Interviewer: The target is an antibiotic biosynthesis monooxygenase from Pseudomonas, possibly just one domain of it, and the binder is a nanobody, numbered sequentially along its chain.

Target sequence: MTESPSEAGFSQSLEILVSPSSVSALVQALRNRVEQLTSHHPGFVSASLRVSEHQSAVLLELYWLSRMASENALAHPKEGELDLFQLGRDFQAQPMIFRTFIMYAEVRAQC

Starting nanobody: QVQLVESGGGLVQAGGSLRLSCAASGNLGDLRYMGWYRQTPGSQRELVATIRSLNNKFAGNTNYVDSVKGRFTISGDNAKNTVYLQMSSLKPEDTAVYYCNLFDVDLSSGDIYDYWGQGTQVTVSS

Here is the predicted structure of the unmutated complex.
Amino acid sequence: MTESPSEAGFSQSLEILVSPSSVSALVQALRNRVEQLTSHHPGFVSASLRVSEHQSAVLLELYWLSRMASENALAHPKEGELDLFQLGRDFQAQPMIFRTFIMYAEVRAQC
Amino acid sequence: QVQLVESGGGLVQAGGSLRLSCAASGNLGDLRYMGWYRQTPGSQRELVATIRSLNNKFAGNTNYVDSVKGRFTISGDNAKNTVYLQMSSLKPEDTAVYYCNLFDVDLSSGDIYDYWGQGTQVTVSS
Repeated sequence: MTESPSEAGFSQSLEILVSPSSVSALVQALRNRVEQLTSHHPGFVSASLRVSEHQSAVLLELYWLSRMASENALAHPKEGELDLFQLGRDFQAQPMIFRTFIMYAEVRAQC
Repeated sequence: QVQLVESGGGLVQAGGSLRLSCAASGNLGDLRYMGWYRQTPGSQRELVATIRSLNNKFAGNTNYVDSVKGRFTISGDNAKNTVYLQMSSLKPEDTAVYYCNLFDVDLSSGDIYDYWGQGTQVTVSS
């Protein structure tokens, strides 16, 4: 079985359930925060932002080179970088669901 | 189990000061947001002030609603696991029930807990 090497991708997911009227504003706030500030932390790899088709859920996934990179970013926010949990609370999210993952395998489309 | 013990409310003249405190006890996670929200009848609770603790240290990641900036100061005491809200230059519109809040995130498990105090009345008379 494959080990998870120390440089295997680490990810965080935050699912934020809000009223339908808040979805567009929340998505815009999260996108702006990630593009302008979060993406500049050492060890940031990528992010995805998805909206559920029916349930007013916004899913933010952040991909880091390592758990340590993600923890350093949390401990040392950039000036003006809104806290993701506080941002969800500002939009009156109920609930927020936070998960962390280690990369185990990746399978890509074959031609 | 987490308990919140609130103190410090009351009646005060406009322009006066009050200090609220909130002490947390029990099993606490790695990342915590502590502070106050307030509510008047017929309205939703609104943020007043929060401070972030990471790994049991309050490190000054504070958040205030605009209407209290420059008048209210939130601070934390790591040893007592307690936060304080110093309210100065109080106005009649600050009259509300103030609820201590602890939003607790366990970074390893991903568990999130939201604890609320019983509330304390602050009344600012003109």

What is the site like?

Designer: It combines hydrophobic target residues, including Leu74, Phe85, Met96 and Phe98, with polar ones such as Asp83, Gln86, Arg89 and Asp90. All the structures and outcomes here come from computation, not experiment.

Interviewer: Each round makes one change to the parent sequence, the best nanobody so far. What does L31R do in CDR1?

Designer: The modelled interface deteriorates sharply. The binder's Leu31 rests against target Phe85, whereas the arginine variant has no reliable docking arrangement. A charged side chain probably suits that hydrophobic contact poorly.

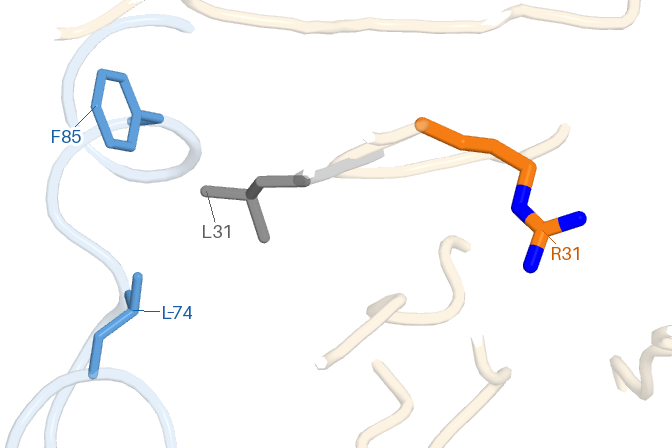
L31R overlaid on the parent's pose near target Leu74 and Phe85, with the old side chain gray, the new one orange and target residues blue. Each close-up shows one of several predicted models, with close polar atoms joined by dashes; the text counts only contacts that most of the models share.

Interviewer: And R32Y, next door?

Designer: It ranks higher and becomes the parent sequence. Neither arginine nor tyrosine here touches the target consistently, and the binder's Phe103 and Ile112 lose contact with target Phe85, so the contacts don't explain the gain.

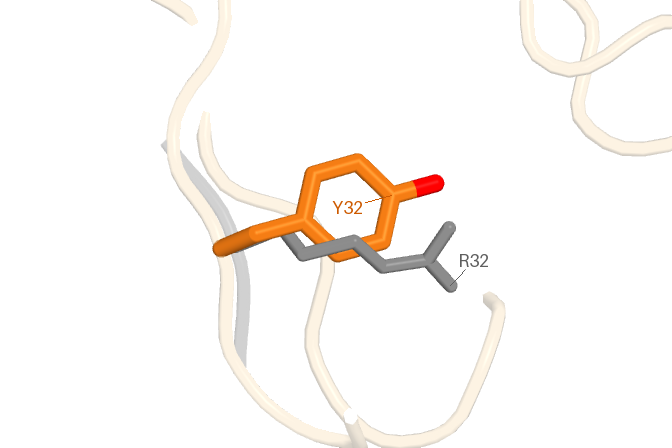
R32Y, with no target residue close enough to draw.

Interviewer: What about Y33S?

Designer: By the model, it is far less likely to bind. The binder's Tyr33 hydrogen-bonds to target Asp83 and lies against both Asp83 and Phe85. Serine keeps a hydroxyl but lacks the ring and its reach, and no dependable pose emerges.

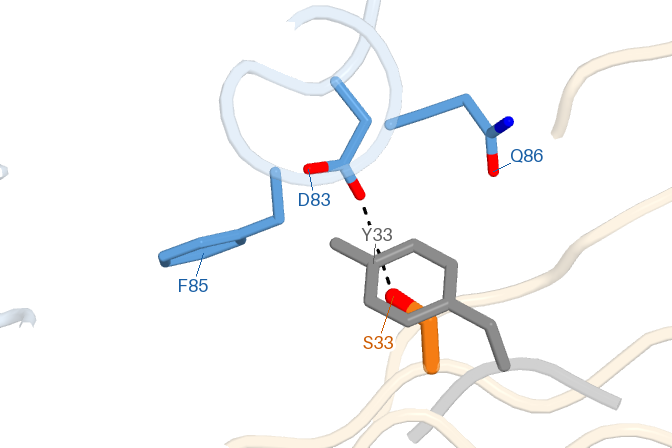
Y33S with target Asp83, Phe85 and Gln86.

Interviewer: How does F103W fare in CDR3?

Designer: It ranks about level, so the parent stays. Tryptophan keeps phenylalanine's contacts with target Arg89 and Met96 and adds Phe85 and Gln86. The binder's Tyr37 and Asn63 also gain hydrogen bonds to target Arg89 and Asp90. A larger ring seems tolerated, with no net benefit.

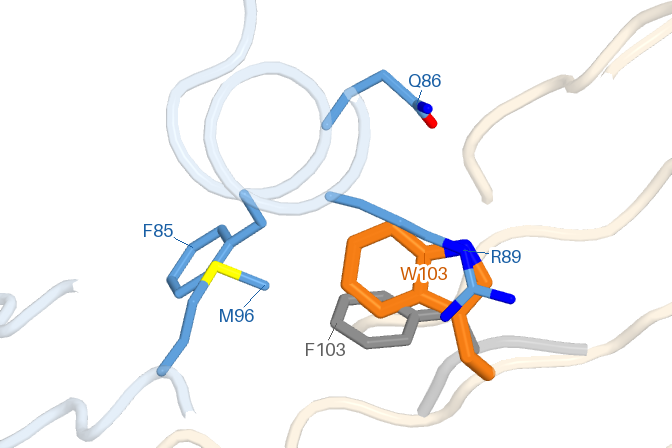
F103W among target Phe85, Gln86, Arg89 and Met96.

Interviewer: And L54Y in CDR2?

Designer: That underperforms in silico. Both side chains lie against target Leu74 and Ala75, and the binder's Ile112 regains target Phe85. The contacts give no clear cause, though a bulky ring may fit less comfortably than leucine.

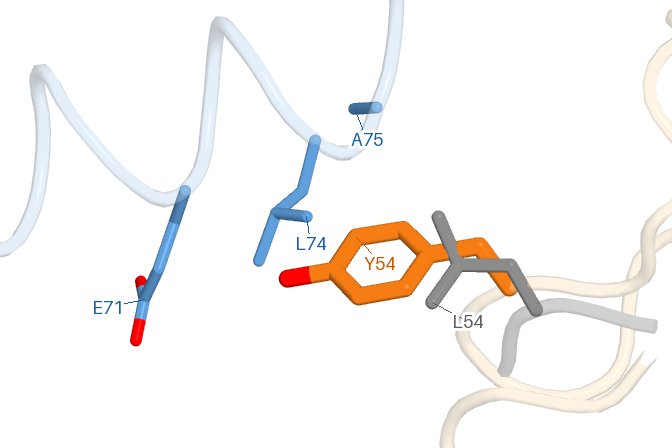
L54Y near target Glu71, Leu74 and Ala75.

Interviewer: What happens with L31V?

Designer: It ranks much lower. Valine gives up leucine's contact with target Phe85 and only grazes Leu74. The binder's Phe103 picks up Phe85, but its Arg52 loses a salt bridge to target Asp83. Hydrophobicity alone seems insufficient without leucine's length.

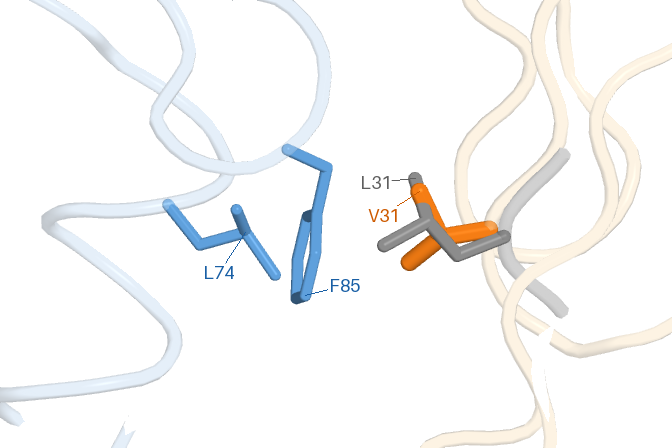
L31V beside target Leu74 and Phe85.

Interviewer: What of S109G in CDR3?

Designer: The ranking hardly moves, and serine stays. It has no stable target contact, while glycine brushes target Phe98 and Arg99. The binder gains hydrogen bonds from Tyr37 to target Arg89 and from the Ser108 backbone to target Thr100. Its Phe103 regains target Phe85, but its Leu107 leaves Phe98, so the shifts may cancel out.

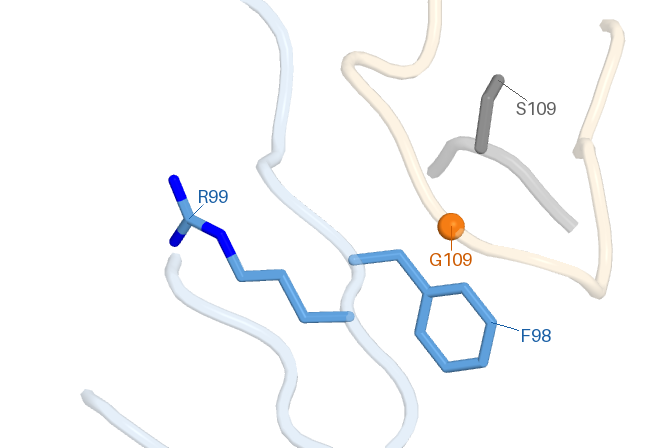
S109G near target Phe98 and Arg99.

Interviewer: And F103I?

Designer: The modelled interface deteriorates badly. The binder's Phe103 sits against target Arg89 and Met96, but with isoleucine the complex cannot be placed confidently. Since tryptophan is tolerated, a flat aromatic face probably matters, as it suits both arginine's charged group and methionine's sulfur.

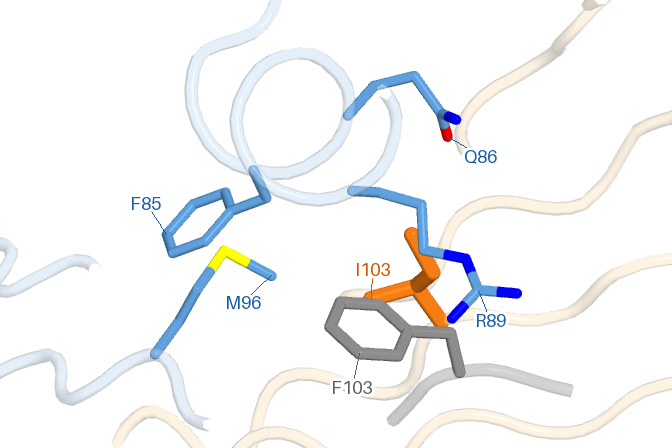
F103I with target Phe85, Gln86, Arg89 and Met96.

Interviewer: What does D114S do, further along CDR3?

Designer: It is expected to reduce affinity greatly. The binder's Asp114 forms a salt bridge with target Arg89. Neutral serine cannot pair with that charge, and the variant has no trustworthy pose, suggesting that the bridge is an anchor.

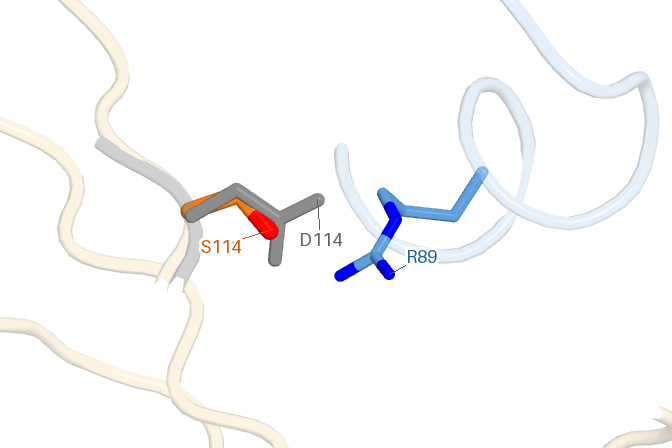
D114S overlaid on the parent's pose beside target Arg89.

Interviewer: How about L31P?

Designer: It ranks far below the parent. Leucine's contact with target Phe85 disappears and proline makes no lasting replacement, although the binder's Ile112 reaches Phe85 again. Like valine, proline is probably too short, and it may also constrain the loop.

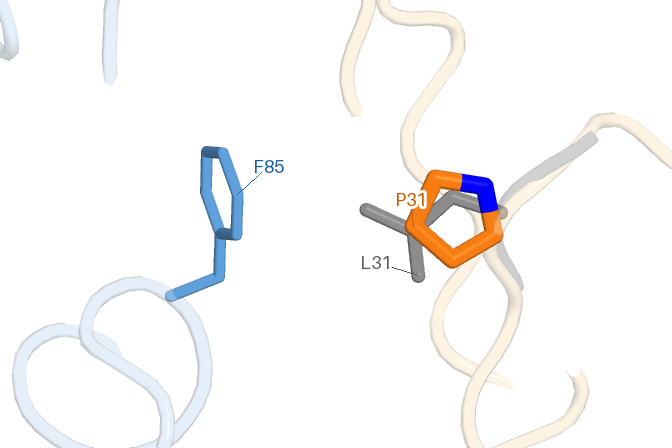
L31P near target Phe85.

Interviewer: What comes of I112M in CDR3?

Designer: It outperforms the parent in silico and is carried forward. Isoleucine touches target Met96, while methionine spans both Met96 and Phe85. The binder's framework residue Asn63 also gains a hydrogen bond to target Asp90. A longer, more flexible side chain plausibly fills this hydrophobic patch better.

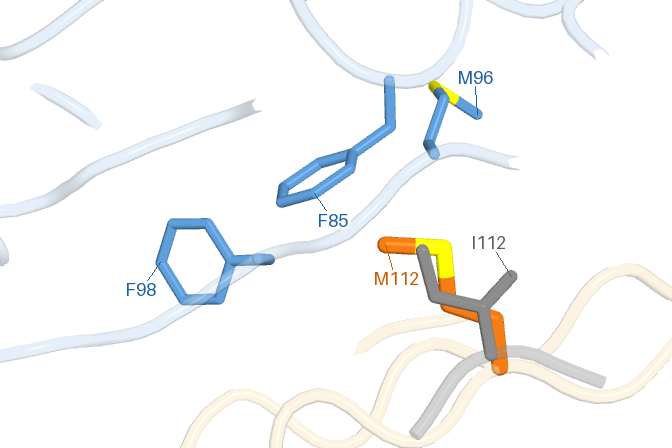
I112M with target Phe85, Met96 and Phe98.

Interviewer: And M112A at the same position?

Designer: The model makes binding much less likely. Alanine loses target Phe85 and scarcely reaches Met96. The binder's Asn63 bond to target Asp90 goes, as does its Leu107 contact with Phe85. A new backbone hydrogen bond between binder Gly110 and target Phe98 apparently cannot replace the missing bulk.

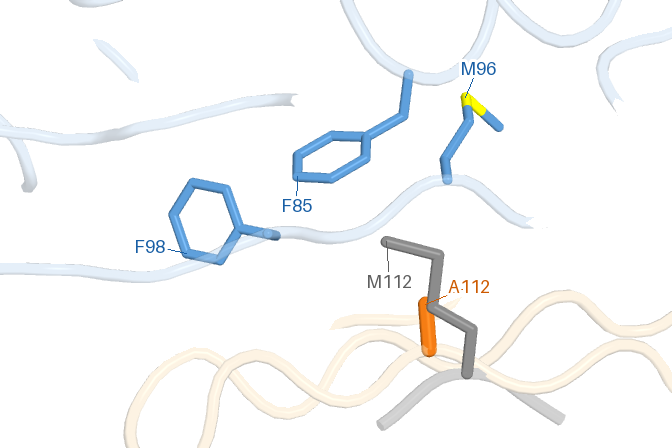
M112A with target Phe85, Met96 and Phe98.

Interviewer: What about L54T?

Designer: It underperforms heavily in silico. Threonine still meets target Leu74 and Ala75, so the contacts leave this unexplained. Given the tyrosine result, I infer that leucine's size and nonpolar character suit the spot better than either alternative.

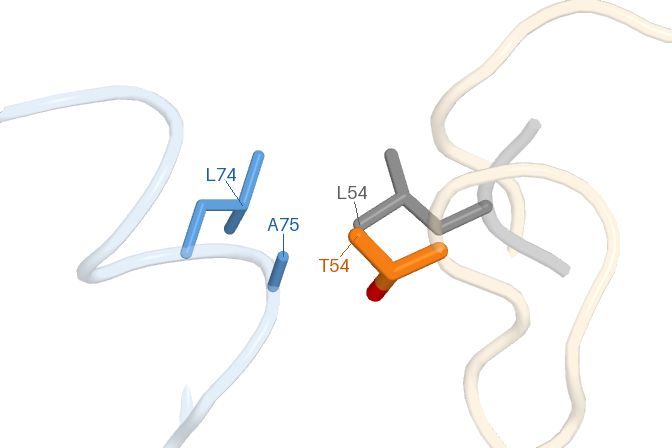
L54T against target Leu74 and Ala75.

Interviewer: How does R52G turn out in CDR2?

Designer: It ranks far lower. The binder's Arg52 makes a salt bridge with target Asp83 and a hydrogen bond to the Leu74 backbone, and glycine makes neither. Binder Thr50 and Asn63 also let go of target Gln86, and Asn63 of Asp90. New contacts with target Pro77, Leu82 and Gln86 don't compensate.

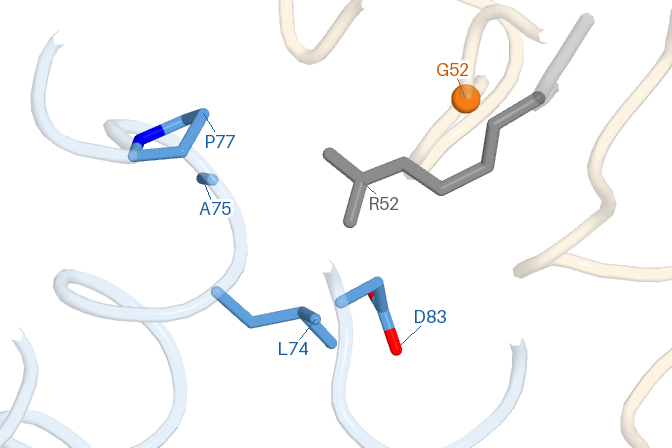
R52G near target Leu74, Ala75, Pro77 and Asp83.

Interviewer: And R52S?

Designer: This too is expected to reduce affinity steeply. Serine makes neither of arginine's links, and binder Thr50 and Asn63 again lose target Gln86. Both changes suggest that the position needs length and positive charge.

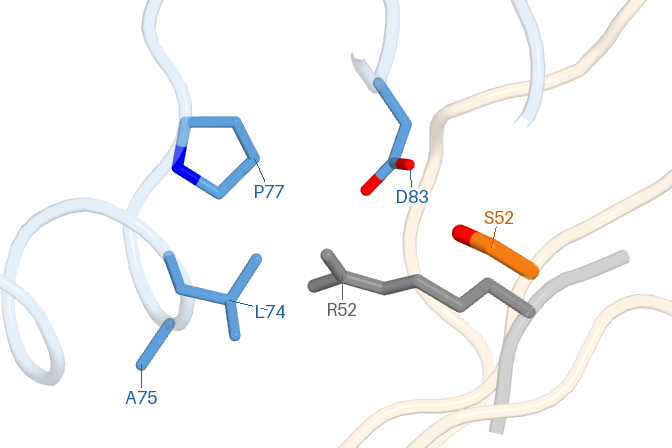
R52S near target Leu74, Ala75, Pro77 and Asp83.

Interviewer: What does G110D do in CDR3?

Designer: The modelled interface deteriorates. Glycine only skims target Phe98, whereas aspartate lies against Arg99 and forms a salt bridge with it, and binder Thr50 fits closer against target Gln86. Those gains don't explain a decline, but the loop may depend on glycine's backbone freedom.

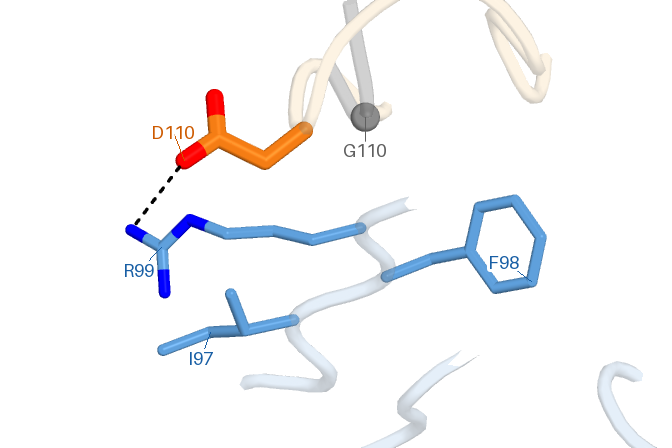
G110D beside target Ile97, Phe98 and Arg99.

Interviewer: And G110Y?

Designer: It ranks much lower. Tyrosine settles against target Phe98 and Thr100, and binder Asn63 reaches target Leu82. However, binder Thr50 and Asn63 lose target Gln86, and binder Leu107 loses target Phe85. Accommodating a side chain here may disturb the wider fit.

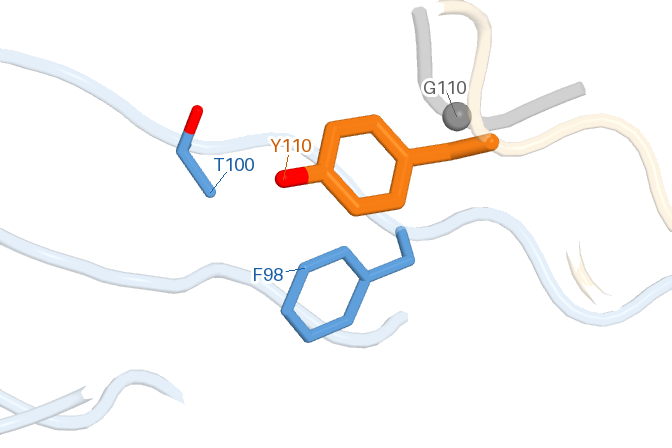
G110Y against target Phe98 and Thr100.

Interviewer: What happens with Y33N?

Designer: In silico, it underperforms by a wide margin. Asparagine keeps the hydrogen bond to target Asp83 but loses tyrosine's snug fit against Asp83 and Phe85. Binder Phe103 gains Phe85, and binder Tyr37 replaces Thr50 and Asn63 at target Gln86. Taken with serine, this suggests that the ring matters as well as the bond.

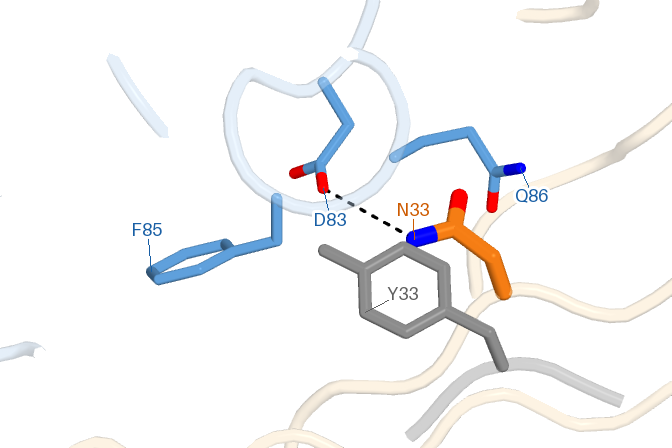
Y33N with target Asp83, Phe85 and Gln86.

Interviewer: Which design comes out best overall?

Designer: The one carrying R32Y+I112M, which ranks far above the start and has a confidently predicted interface.

Final nanobody: QVQLVESGGGLVQAGGSLRLSCAASGNLGDLYYMGWYRQTPGSQRELVATIRSLNNKFAGNTNYVDSVKGRFTISGDNAKNTVYLQMSSLKPEDTAVYYCNLFDVDLSSGDMYDYWGQGTQVTVSS

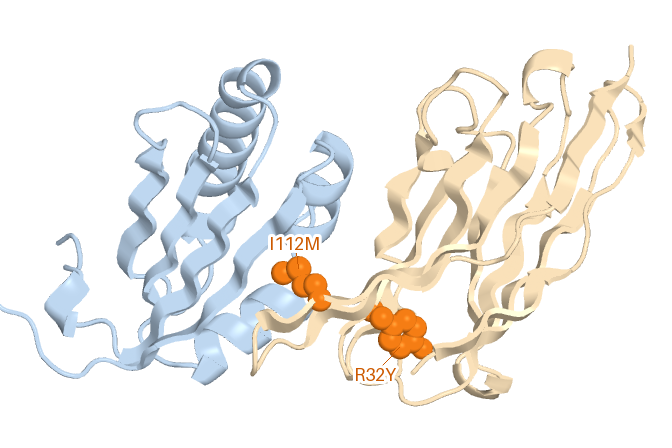
The whole final complex, with the target pale blue, the binder pale orange and the side chains that differ from the start as orange spheres.

Interviewer: So what does this target want from a binder?

Designer: The predictions favor hydrophobic cover for target Phe85, supplied by the binder's Leu31, Tyr33, Val105, Leu107 and Met112, with methionine also reaching target Met96. They favor leucine at binder position 54, against target Leu74 and Ala75, and an aromatic ring at 103, against target Arg89 and Met96.

They also favor matched charges and hydrogen bonds: binder Arg52 and Tyr33 for target Asp83, and binder Asp114 and Asn101 for target Arg89. The binder's Tyr32 is preferred over arginine for reasons that remain unclear.

The changes to avoid, by the model, are shortening the side chains at binder positions 31, 33, 54 or 112, putting charge at 31 or a bulky ring at 54, losing the ring at 103, removing either salt bridge, and replacing Gly110, even when the replacement adds contacts.